Nanobody variants against an iron-sulfur flavoprotein

The target was an iron-sulfur flavoprotein from Methanomicrobia, or possibly one domain of it. The site combined acidic helical surfaces with a neighbouring loop that offered backbone groups, a valine and a lysine.

Target sequence: MKIVGISSSPRGKNSNTLKLLDAALEGAEKAGAEVESIDVAKLKVKYCTACNKCQETGVCSIKDDYNGVLEKLLDADGIIWSSPNYITNVTAQLKTVFDRSPLVIHEQLFDGKCGLSLTTAGSDELDFVLGIMDNFMLHCGGNSIGGVGCAVARGPEAMEVAIEKSRDKGKDLVEAIKEKRKYPEQEAVHEAWREHFKYVILANKEQWTHNCDYWIEKGWMKV

Starting nanobody (VHH): EVQLVESGGGLVQPGGSLRLSCAASGFTKDLRYMAWFRQAPGKEREGVSGIRPSSGSTYYADSVKGRFTISSDNAKNTVYLQMNSLRPEDTAVYYCARGLGDPGVTDPELVSPYWGKGTLVTVSS

Predicted complex (target, then binder):
């Protein structure tokens, strides 16, 4: 079983959010997972150009670090998303990865994967930032077991509690995958997104041939 | 750690046959797309053949169509290239690569960072 953790803070090792990610990865590793951490803030991920070549070919045409990140995410059973709160959102570094992922949402490429989300903020908006990461995972066909947030202004004791919660959440991610945990409310979301993208792909079937071929192979669409 | 290991290269006379193998390890998921590329002396690396293991869909460069056959064994994470009716112009180092994209349209620079070391094929009398 493989779990990939994504860190996205430009502060690197000085990030409070990284403390939560390291704890969650430790918890997952102690539960028997192989873990890997990817710091996307250190990578070259250019802006999406909305060219839609990925829908035609199955790969982004921009020659930078994005395709390597996507390969690792697709090889994982579980994904741990993390970002500090930067202006009521994830960091630009993480958002750029999301923006480069229209293939992932079109083809529901996180189907069968499970994730969790981690954030820190100065004082507020934890649920909003967690929701952005959870929604990306969910709308791309994956499941979420929730997340952990910490408002750093609450002091070091609150941070220690959040670190322990993150370790426990990382362990629970591995257990959720092992037991093939059921998510009936999330399945309803997946069915709605599959229905939506069925129409989108059918409307573009002449050009977006990779989308169409993949959907036929998955049994989600007929010729 | 992720590895792609090619084998089966060698010296063969024109009209001969060779079978190349590419063993993938360190991946936790089945092979998504696998491709064979080759690089002749003084030339750029070019696509030879590709396969989508889940569907069995295949691609062949025009120069090898009808002579080469790509196949996969998903249980072993292994891809094969059967090369028949070999010609001197098939002389090259042959590389396998794991990619995200459709084998018929995959640019070697868009293939993932996972490449093998290559295996030399020499076709000479």
């Amino acid at each position: 079983m493989k779990i990939v953790g994504i860190s996205s803070s430009p502060r690197g090792k000085n990030s409070n959010t990284l403390k939560l990610l390291d704890a969650a990865l430790e918890g997952a590793e102690k539960a028997g997972a192989e873990v890997e951490s990817i710091d996307v803030a250190k990578l070259k991920v250019k802006y999406c150009t909305a060219c839609n070549k990925c829908q035609e070919t199955g790969v982004c045409s921009i020659k930078d670090d994005y395709n390597g990140v996507l390969e690792k995410l697709l090889d994982a059973d579980g994904i741990i998303w993390s970002s500090p709160n930067y202006i009521t959102n994830v960091t630009a570094q993480l958002k750029t990865v999301f923006d480069r992922s229209p293939l992932v949402i079109h083809e529901q490429l996180f189907d069968g994967k499970c994730g969790l989300s981690l954030t820190t903020a100065g004082s507020d908006e934890l649920d909003f930032v967690l929701g952005i990461m959870d929604n990306f995972m969910l709308h791309c066909g994956g499941n979420s077991i929730g997340g952990v947030g910490c408002a750093v202004a609450r002091g070091p004791e609150a941070m220690e509690v959040a670190i322990e919660k993150s370790r426990d959440k990382g362990k629970d991610l591995v257990e959720a995958i092992k037991e093939k945990r059921k998510y009936p409310e999330q399945e309803a979301v997946h069915e709605a997104w599959r229905e939506h993208f069925k129409y989108v792909i059918l409307a573009n079937k002449e050009q977006w041939t990779h989308n169409c071929d993949y959907w036929i192979e998955k049994g989600w669409m007929k010729v | 750690e992720v590895q792609l290991v090619e084998s089966g290269g060698g010296l063969v006379q024109p009209g001969g046959s060779l079978r190349l193998s590419c063993a993938a390890s360190g991946f936790t998921k089945d092979l998504r797309y696998m491709a064979w590329f080759r690089q002749a002396p003084g030339k750029e690396r070019e696509g030879v053949s590709g396969i989508r293991p889940s569907s069995g869909s295949t691609y062949y460069a025009d120069s090898v169509k009808g002579r080469f056959t790509i196949s996969s064994d998903n249980a072993k994470n292994t891809v094969y290239l059967q090369m028949n009716s070999l010609r001197p112009e098939d002389t090259a180092v042959y590389y396998c690569a794991r990619g995200l994209g459709d084998p018929g349209v995959t640019d070697p620079e868009l293939v993932s960072p996972y490449w093998g070391k290559g295996t030399l094929v020499t076709v000479s009398s």

Nothing was measured experimentally, and all structures and binding effects were computed. Residues are numbered sequentially along each chain, not by an antibody scheme.

In the starting model, the binder's CDR1 lay near target Asp75 and Asp77, and CDR2 reached target Glu217. CDR3 covered target Glu71 and the loop from Thr57 to Lys63. Each variant was made from the best design at that point, called the baseline, and compared with it. All replacements were in the binder.

The binder bearing arginine 32 to tryptophan, tyrosine 33 to glutamine and arginine 52 to histidine was predicted to engage the target far less tightly than the baseline. In CDR1, Arg32 had rested against target Leu74 and Tyr33 had hydrogen-bonded to target His210, while Arg52 in CDR2 had formed a salt bridge with target Glu217. The variant could not be placed reliably and was dropped. Removing two positive charges beside an acidic surface may have been the cost.

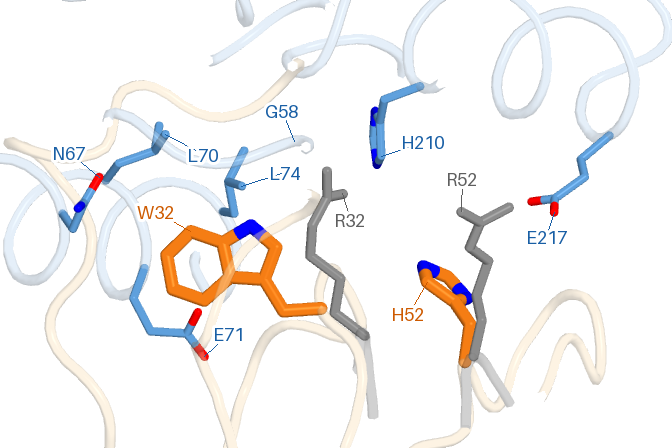
Arginine 32 to tryptophan and arginine 52 to histidine are overlaid on the baseline pose near target Leu74 and Glu217, with old side chains gray, new ones orange and target residues blue. Each close-up shows one of several predicted models, with close polar atoms joined by dashes; the description keeps to bonds found in a majority of the models.

Serine 55 to threonine, aspartate 102 to glycine and tyrosine 114 to histidine together were predicted to favor complex formation, and this variant became the baseline. Thr55 in CDR2 stayed against target Glu217 without the serine's hydrogen bond. In CDR3, Gly102 kept the backbone hydrogen bond to target Thr57, and His114 added a hydrogen bond to target Glu71. Binder Arg32 gained salt bridges to target Glu71 and Asp75, although the backbones of binder Thr28 and Lys29 lost their bonds to Asp75. Shedding a negative charge plausibly helped, but this comparison could not separate the replacements.

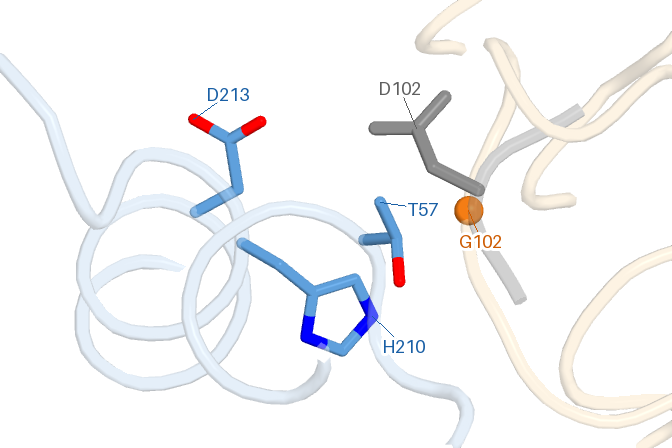
Aspartate 102 to glycine is shown with target Thr57, His210 and Asp213.

The complex with the variant carrying glycine 101 to threonine, glutamate 109 to aspartate and proline 113 to valine, all in CDR3, was modelled as much weaker, so the baseline stayed. Gly101 had only grazed target residues 57 to 59 and His210, and Pro113 had just brushed target Glu71. Glu109 had formed a salt bridge with target Lys63. No dependable pose emerged. Glycine and proline strongly influence backbone shape, so the loop may have been distorted.

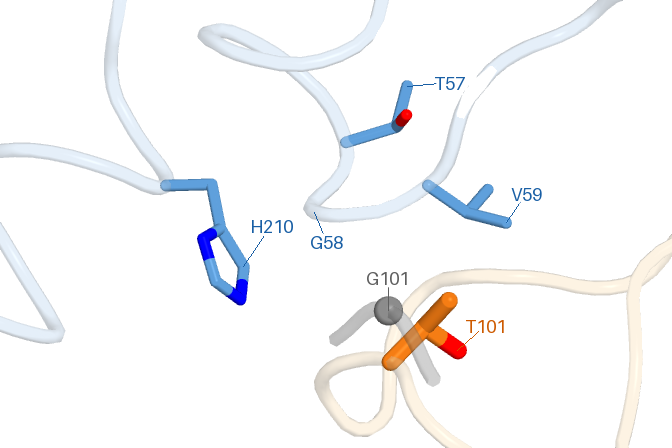
Glycine 101 to threonine is shown with target Thr57, Gly58, Val59 and His210.

For aspartate 107 to lysine alone, the computed consequence was far worse binding. Asp107 in CDR3 had paired with target Lys63, and the replacement would have set two positive charges face to face. That repulsion was a likely explanation, although the variant had no trustworthy pose to confirm it. Aspartate was retained.

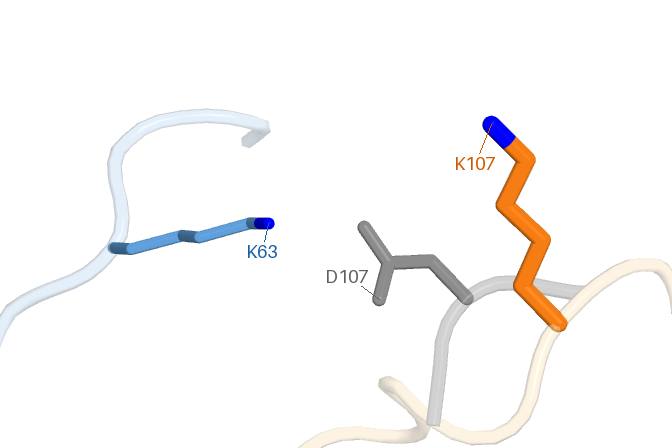
Aspartate 107 to lysine is shown with target Lys63.

When serine 54 to asparagine was applied, the predicted hold on the target strengthened, and the replacement was carried forward. Both side chains at this CDR2 position lay against target Glu217 and hydrogen-bonded to it, while binder Arg52 lost a hydrogen bond to target His210 in the variant. The longer amide may have met the carboxylate at a better angle, but the contacts did not explain the gain.

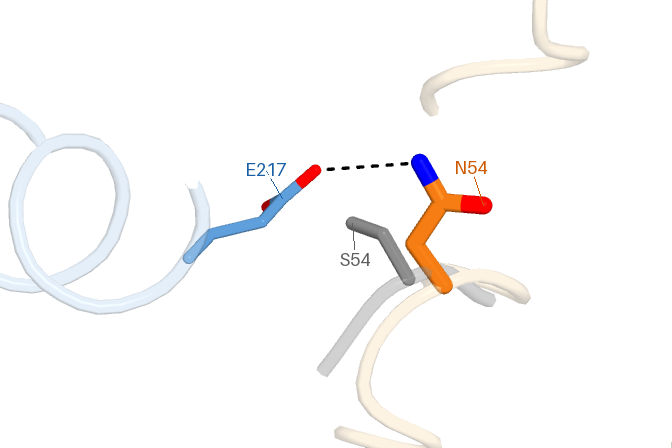
Serine 54 to asparagine is shown with target Glu217.

Predicted binding under tyrosine 33 to serine and leucine 100 to tryptophan was improved, and both entered the baseline. Tyr33 had no persistent target contact by this stage, and Ser33 made none. In CDR3, Leu100 had touched target Val59, Asn67 and Leu70. Trp100 spread across Val59, Asn67, Gly68 and Glu71 and hydrogen-bonded to Glu71. An indole offers a broad face and an NH donor, which seemed to suit this partly polar patch, though its effect was not isolated. Binder Thr28 and Arg52 gained hydrogen bonds to target Asp75 and His210, respectively, while binder Arg32 lost its bridge to Glu71 and binder Gly101 its backbone bond to target Gly58.

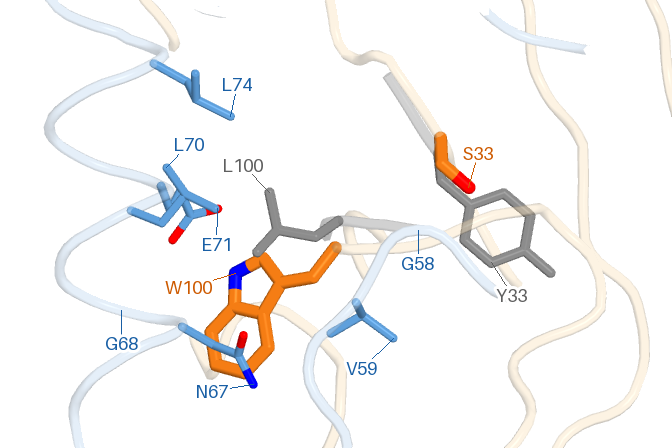
Leucine 100 to tryptophan and tyrosine 33 to serine are shown with target Val59, Asn67, Gly68 and Glu71.

The binder bearing glycine 102 to aspartate was expected to engage the target far less tightly than the baseline. The restored aspartate kept the backbone bond to target Thr57 and touched Thr57 and His210, but its charge sat close to target Asp213. Binder Thr28 and Lys29 lost contacts with target Asp75, and Trp100 came away from target Val59. This single replacement supported keeping glycine, probably because it avoided repulsion between carboxylates.

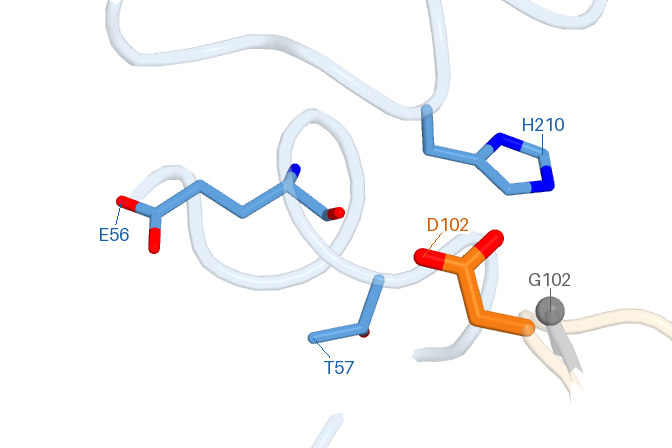
Glycine 102 to aspartate is shown with target Glu56, Thr57 and His210.

Lysine 29 to tyrosine, arginine 98 to leucine and glutamate 109 to aspartate strongly disfavored complex formation in the model and were not kept. Lys29 in CDR1 had formed a salt bridge with target Asp77, whereas Tyr29 leaned on target Leu74. Arg98 in CDR3 had bridged target Glu71 and Asp75, whereas Leu98 made no lasting contact. Binder Arg32 also lost its bridge to Asp75. Since Asp109 still paired with target Lys63, the lost pairings with the acidic patch seemed the likelier cause.

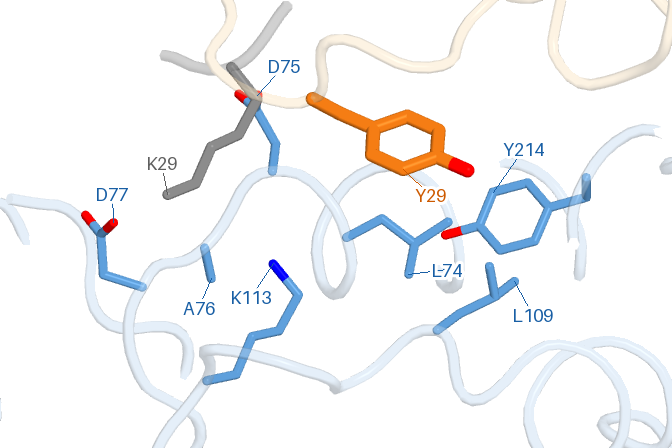
Lysine 29 to tyrosine is shown with target Leu74, Asp75, Asp77 and Lys113.

The complex with the variant carrying tryptophan 100 to leucine, glutamate 109 to aspartate and valine 111 to isoleucine was predicted to hold less tightly, leaving the baseline in place. Leu100 regained target Leu70 but gave up Gly68 and the hydrogen bond to Glu71. Asp109 kept the bridge to target Lys63, and neither residue at 111 held a steady contact. Binder Arg32 recovered its bridge to Glu71, while binder Arg52 lost its bond to target His210. The result fitted a preference for tryptophan without proving one.

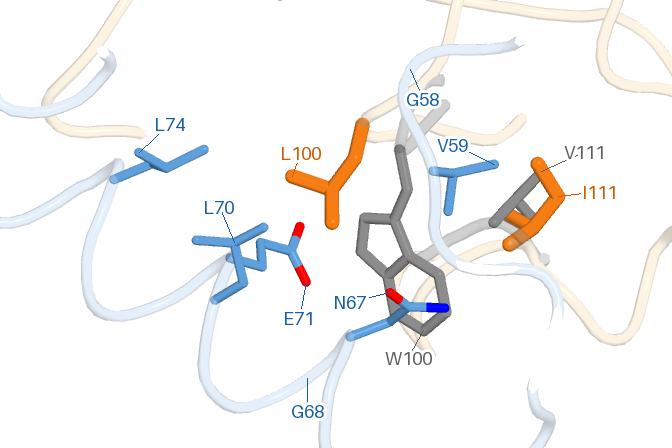
Tryptophan 100 to leucine and valine 111 to isoleucine are shown with target Val59, Asn67, Leu70 and Glu71.

For arginine 32 to glycine with tryptophan 100 to asparagine, the predicted result was much poorer binding, and the pair was discarded. Arg32 had paired with target Asp75, and Trp100 had covered the patch around target Val59 and Glu71. The variant's position was uncertain, but glycine could not supply the charge, and asparagine was probably too small to cover the same surface.

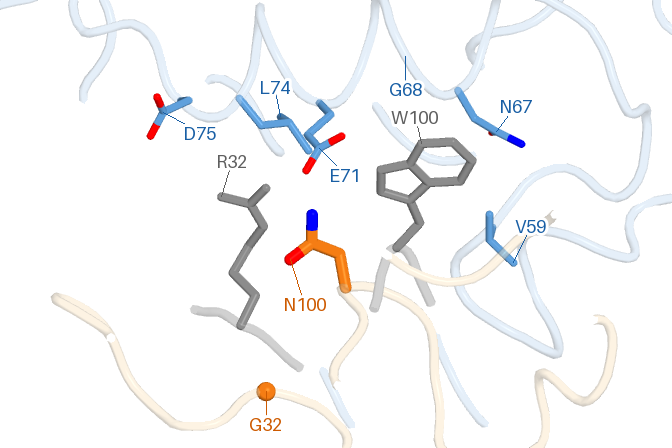
Tryptophan 100 to asparagine and arginine 32 to glycine are shown with target Val59, Asn67, Glu71 and Asp75.

When aspartate 107 to asparagine and serine 112 to valine were applied, contact with the target was expected to weaken greatly. Asparagine removed the charge that had paired with target Lys63, and valine removed a CDR3 hydroxyl where serine had hydrogen-bonded to target Glu71. Both were near the old residues in size, which suggested that the polar chemistry mattered. No reliable pose was found, and neither was kept.

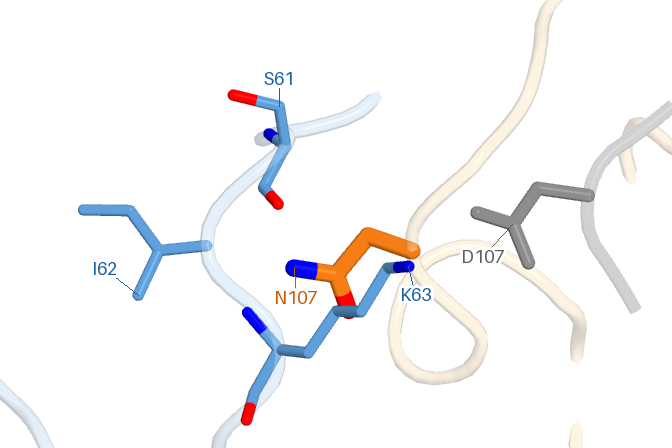
Aspartate 107 to asparagine is overlaid on the baseline pose near target Ser61, Ile62 and Lys63.

Modelled binding under arginine 32 to lysine and leucine 110 to aspartate was severely impaired, and the baseline stood. Lysine preserved the charge, though not the forked shape, of the arginine that had bridged target Asp75. Leu110 in CDR3 had nestled against target Val59, Ser61 and Lys63. Burying a carboxylate there may have been costly despite the nearby lysine, but the complex was too uncertain to show this.

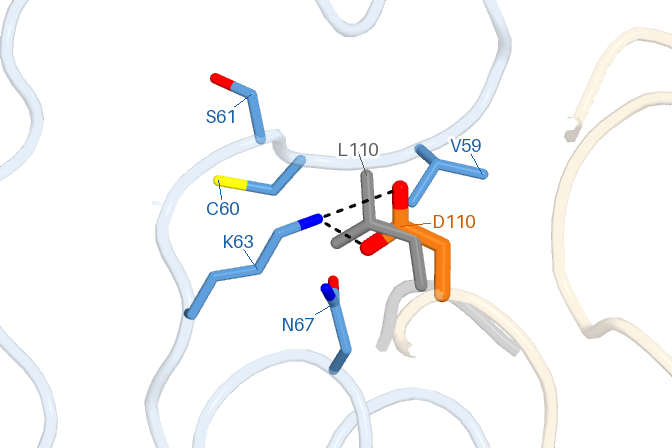
Leucine 110 to aspartate is shown with target Val59, Ser61 and Lys63.

The binder bearing serine 112 to threonine was computed to engage the target much less tightly than the baseline. Thr112 touched target Glu71 but did not make the serine's hydrogen bond, and binder Arg32 lost its salt bridge to target Asp75. The added methyl group may have turned the hydroxyl away from its partner, a risk even in a conservative replacement. Serine stayed.

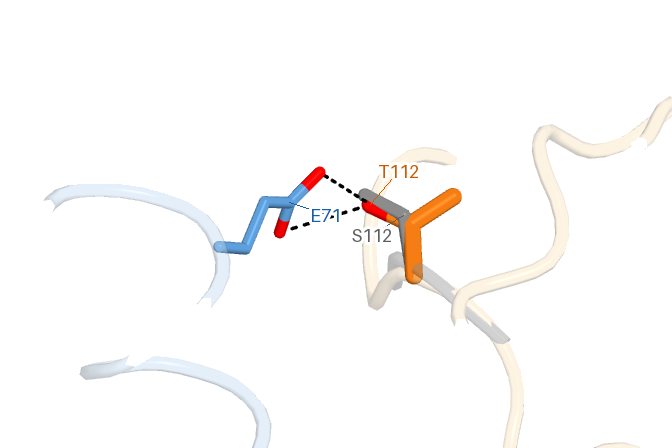
Serine 112 to threonine is shown with target Glu71.

Phenylalanine 27 to leucine, lysine 29 to glutamate and glycine 102 to alanine were predicted to disfavor complex formation heavily and were set aside. Phe27 in CDR1 had no regular target contact in the baseline, Lys29 had met target Asp75 and Asp77, and Gly102 had bonded to the backbone of target Thr57. A glutamate facing two aspartates was a plausible source of repulsion. Without a credible pose, altered loop shape from the other replacements remained possible too.

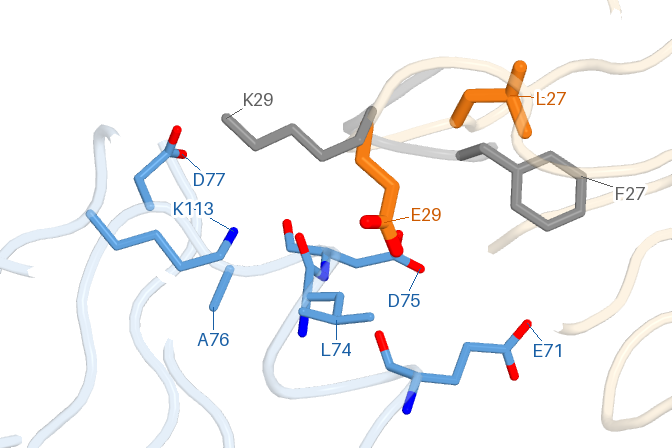
Lysine 29 to glutamate and phenylalanine 27 to leucine are overlaid on the baseline pose near target Asp75, Asp77 and Lys113.

The complex with the variant carrying lysine 29 to valine, tryptophan 100 to arginine and aspartate 107 to proline was modelled as far looser, and the baseline was unchanged. These replacements removed the partners of target Asp77 and Lys63 along with the indole over target Val59 and Glu71. Proline may also have bent CDR3. The binder could not be positioned with confidence, and no one replacement could be blamed.

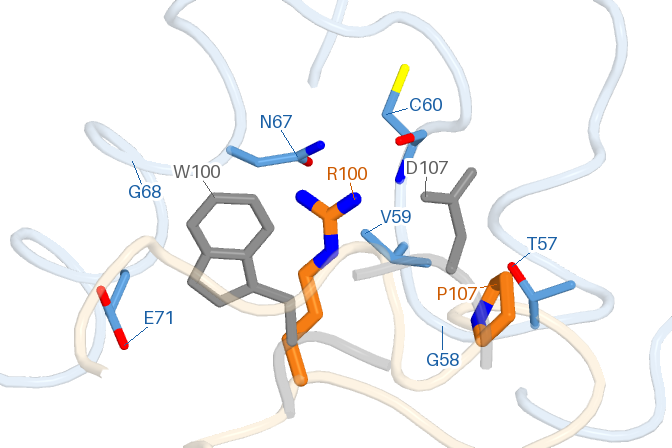
Tryptophan 100 to arginine and aspartate 107 to proline are overlaid on the baseline pose near target Val59, Asn67 and Glu71.

For aspartate 107 to glutamate with leucine 110 to phenylalanine, the computed effect was a large loss of binding, and neither was adopted. Both old residues had contacted target Lys63, and Leu110 had also lain against target Val59 and Ser61. The replacements kept the charge and the hydrophobic character but added bulk. Crowding against this loop was a reasonable guess, although no convincing pose was available.

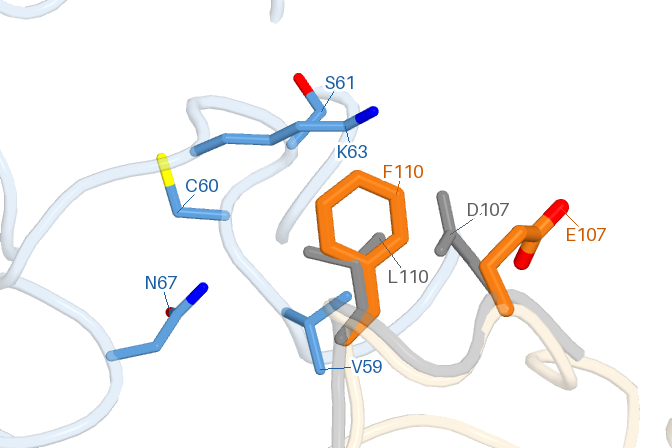
Leucine 110 to phenylalanine and aspartate 107 to glutamate are shown with target Val59, Ser61 and Lys63.

The best design overall combined tyrosine 33 to serine, serine 54 to asparagine, serine 55 to threonine, leucine 100 to tryptophan, aspartate 102 to glycine and tyrosine 114 to histidine. It was predicted to bind far better than the start, and its interface was modelled with confidence.

Final sequence: EVQLVESGGGLVQPGGSLRLSCAASGFTKDLRSMAWFRQAPGKEREGVSGIRPNTGSTYYADSVKGRFTISSDNAKNTVYLQMNSLRPEDTAVYYCARGWGGPGVTDPELVSPHWGKGTLVTVSS

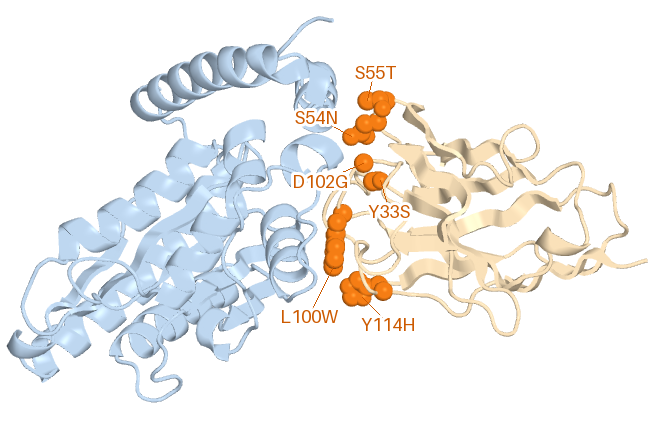
The whole final complex is shown with the target pale blue, the binder pale orange and the side chains that differ from the start as orange spheres.

The predictions favored a binder that met the target's acids with positive charges and hydrogen-bond donors. Binder Lys29, Arg32 and Arg98 paired with the patch formed by target Glu71, Asp75 and Asp77, and the small, unbranched Ser112 bonded to Glu71. Binder Arg52, Asn54 and Thr55 gathered around target Glu217. In CDR3, the preferred design had a broad aromatic donor at 100 and glycine at 102 against the backbone of target Thr57. Around target Lys63 it had aspartate at 107, glutamate at 109 and an aliphatic leucine at 110.

The clearest things to avoid, from single replacements, were an acid at 102, a positive charge at 107 and a branched threonine at 112. Combined replacements also argued, less directly, against removing the basic residues, giving up the tryptophan, or putting charge or extra bulk at 110. Chemical similarity was no guarantee that predicted binding would hold.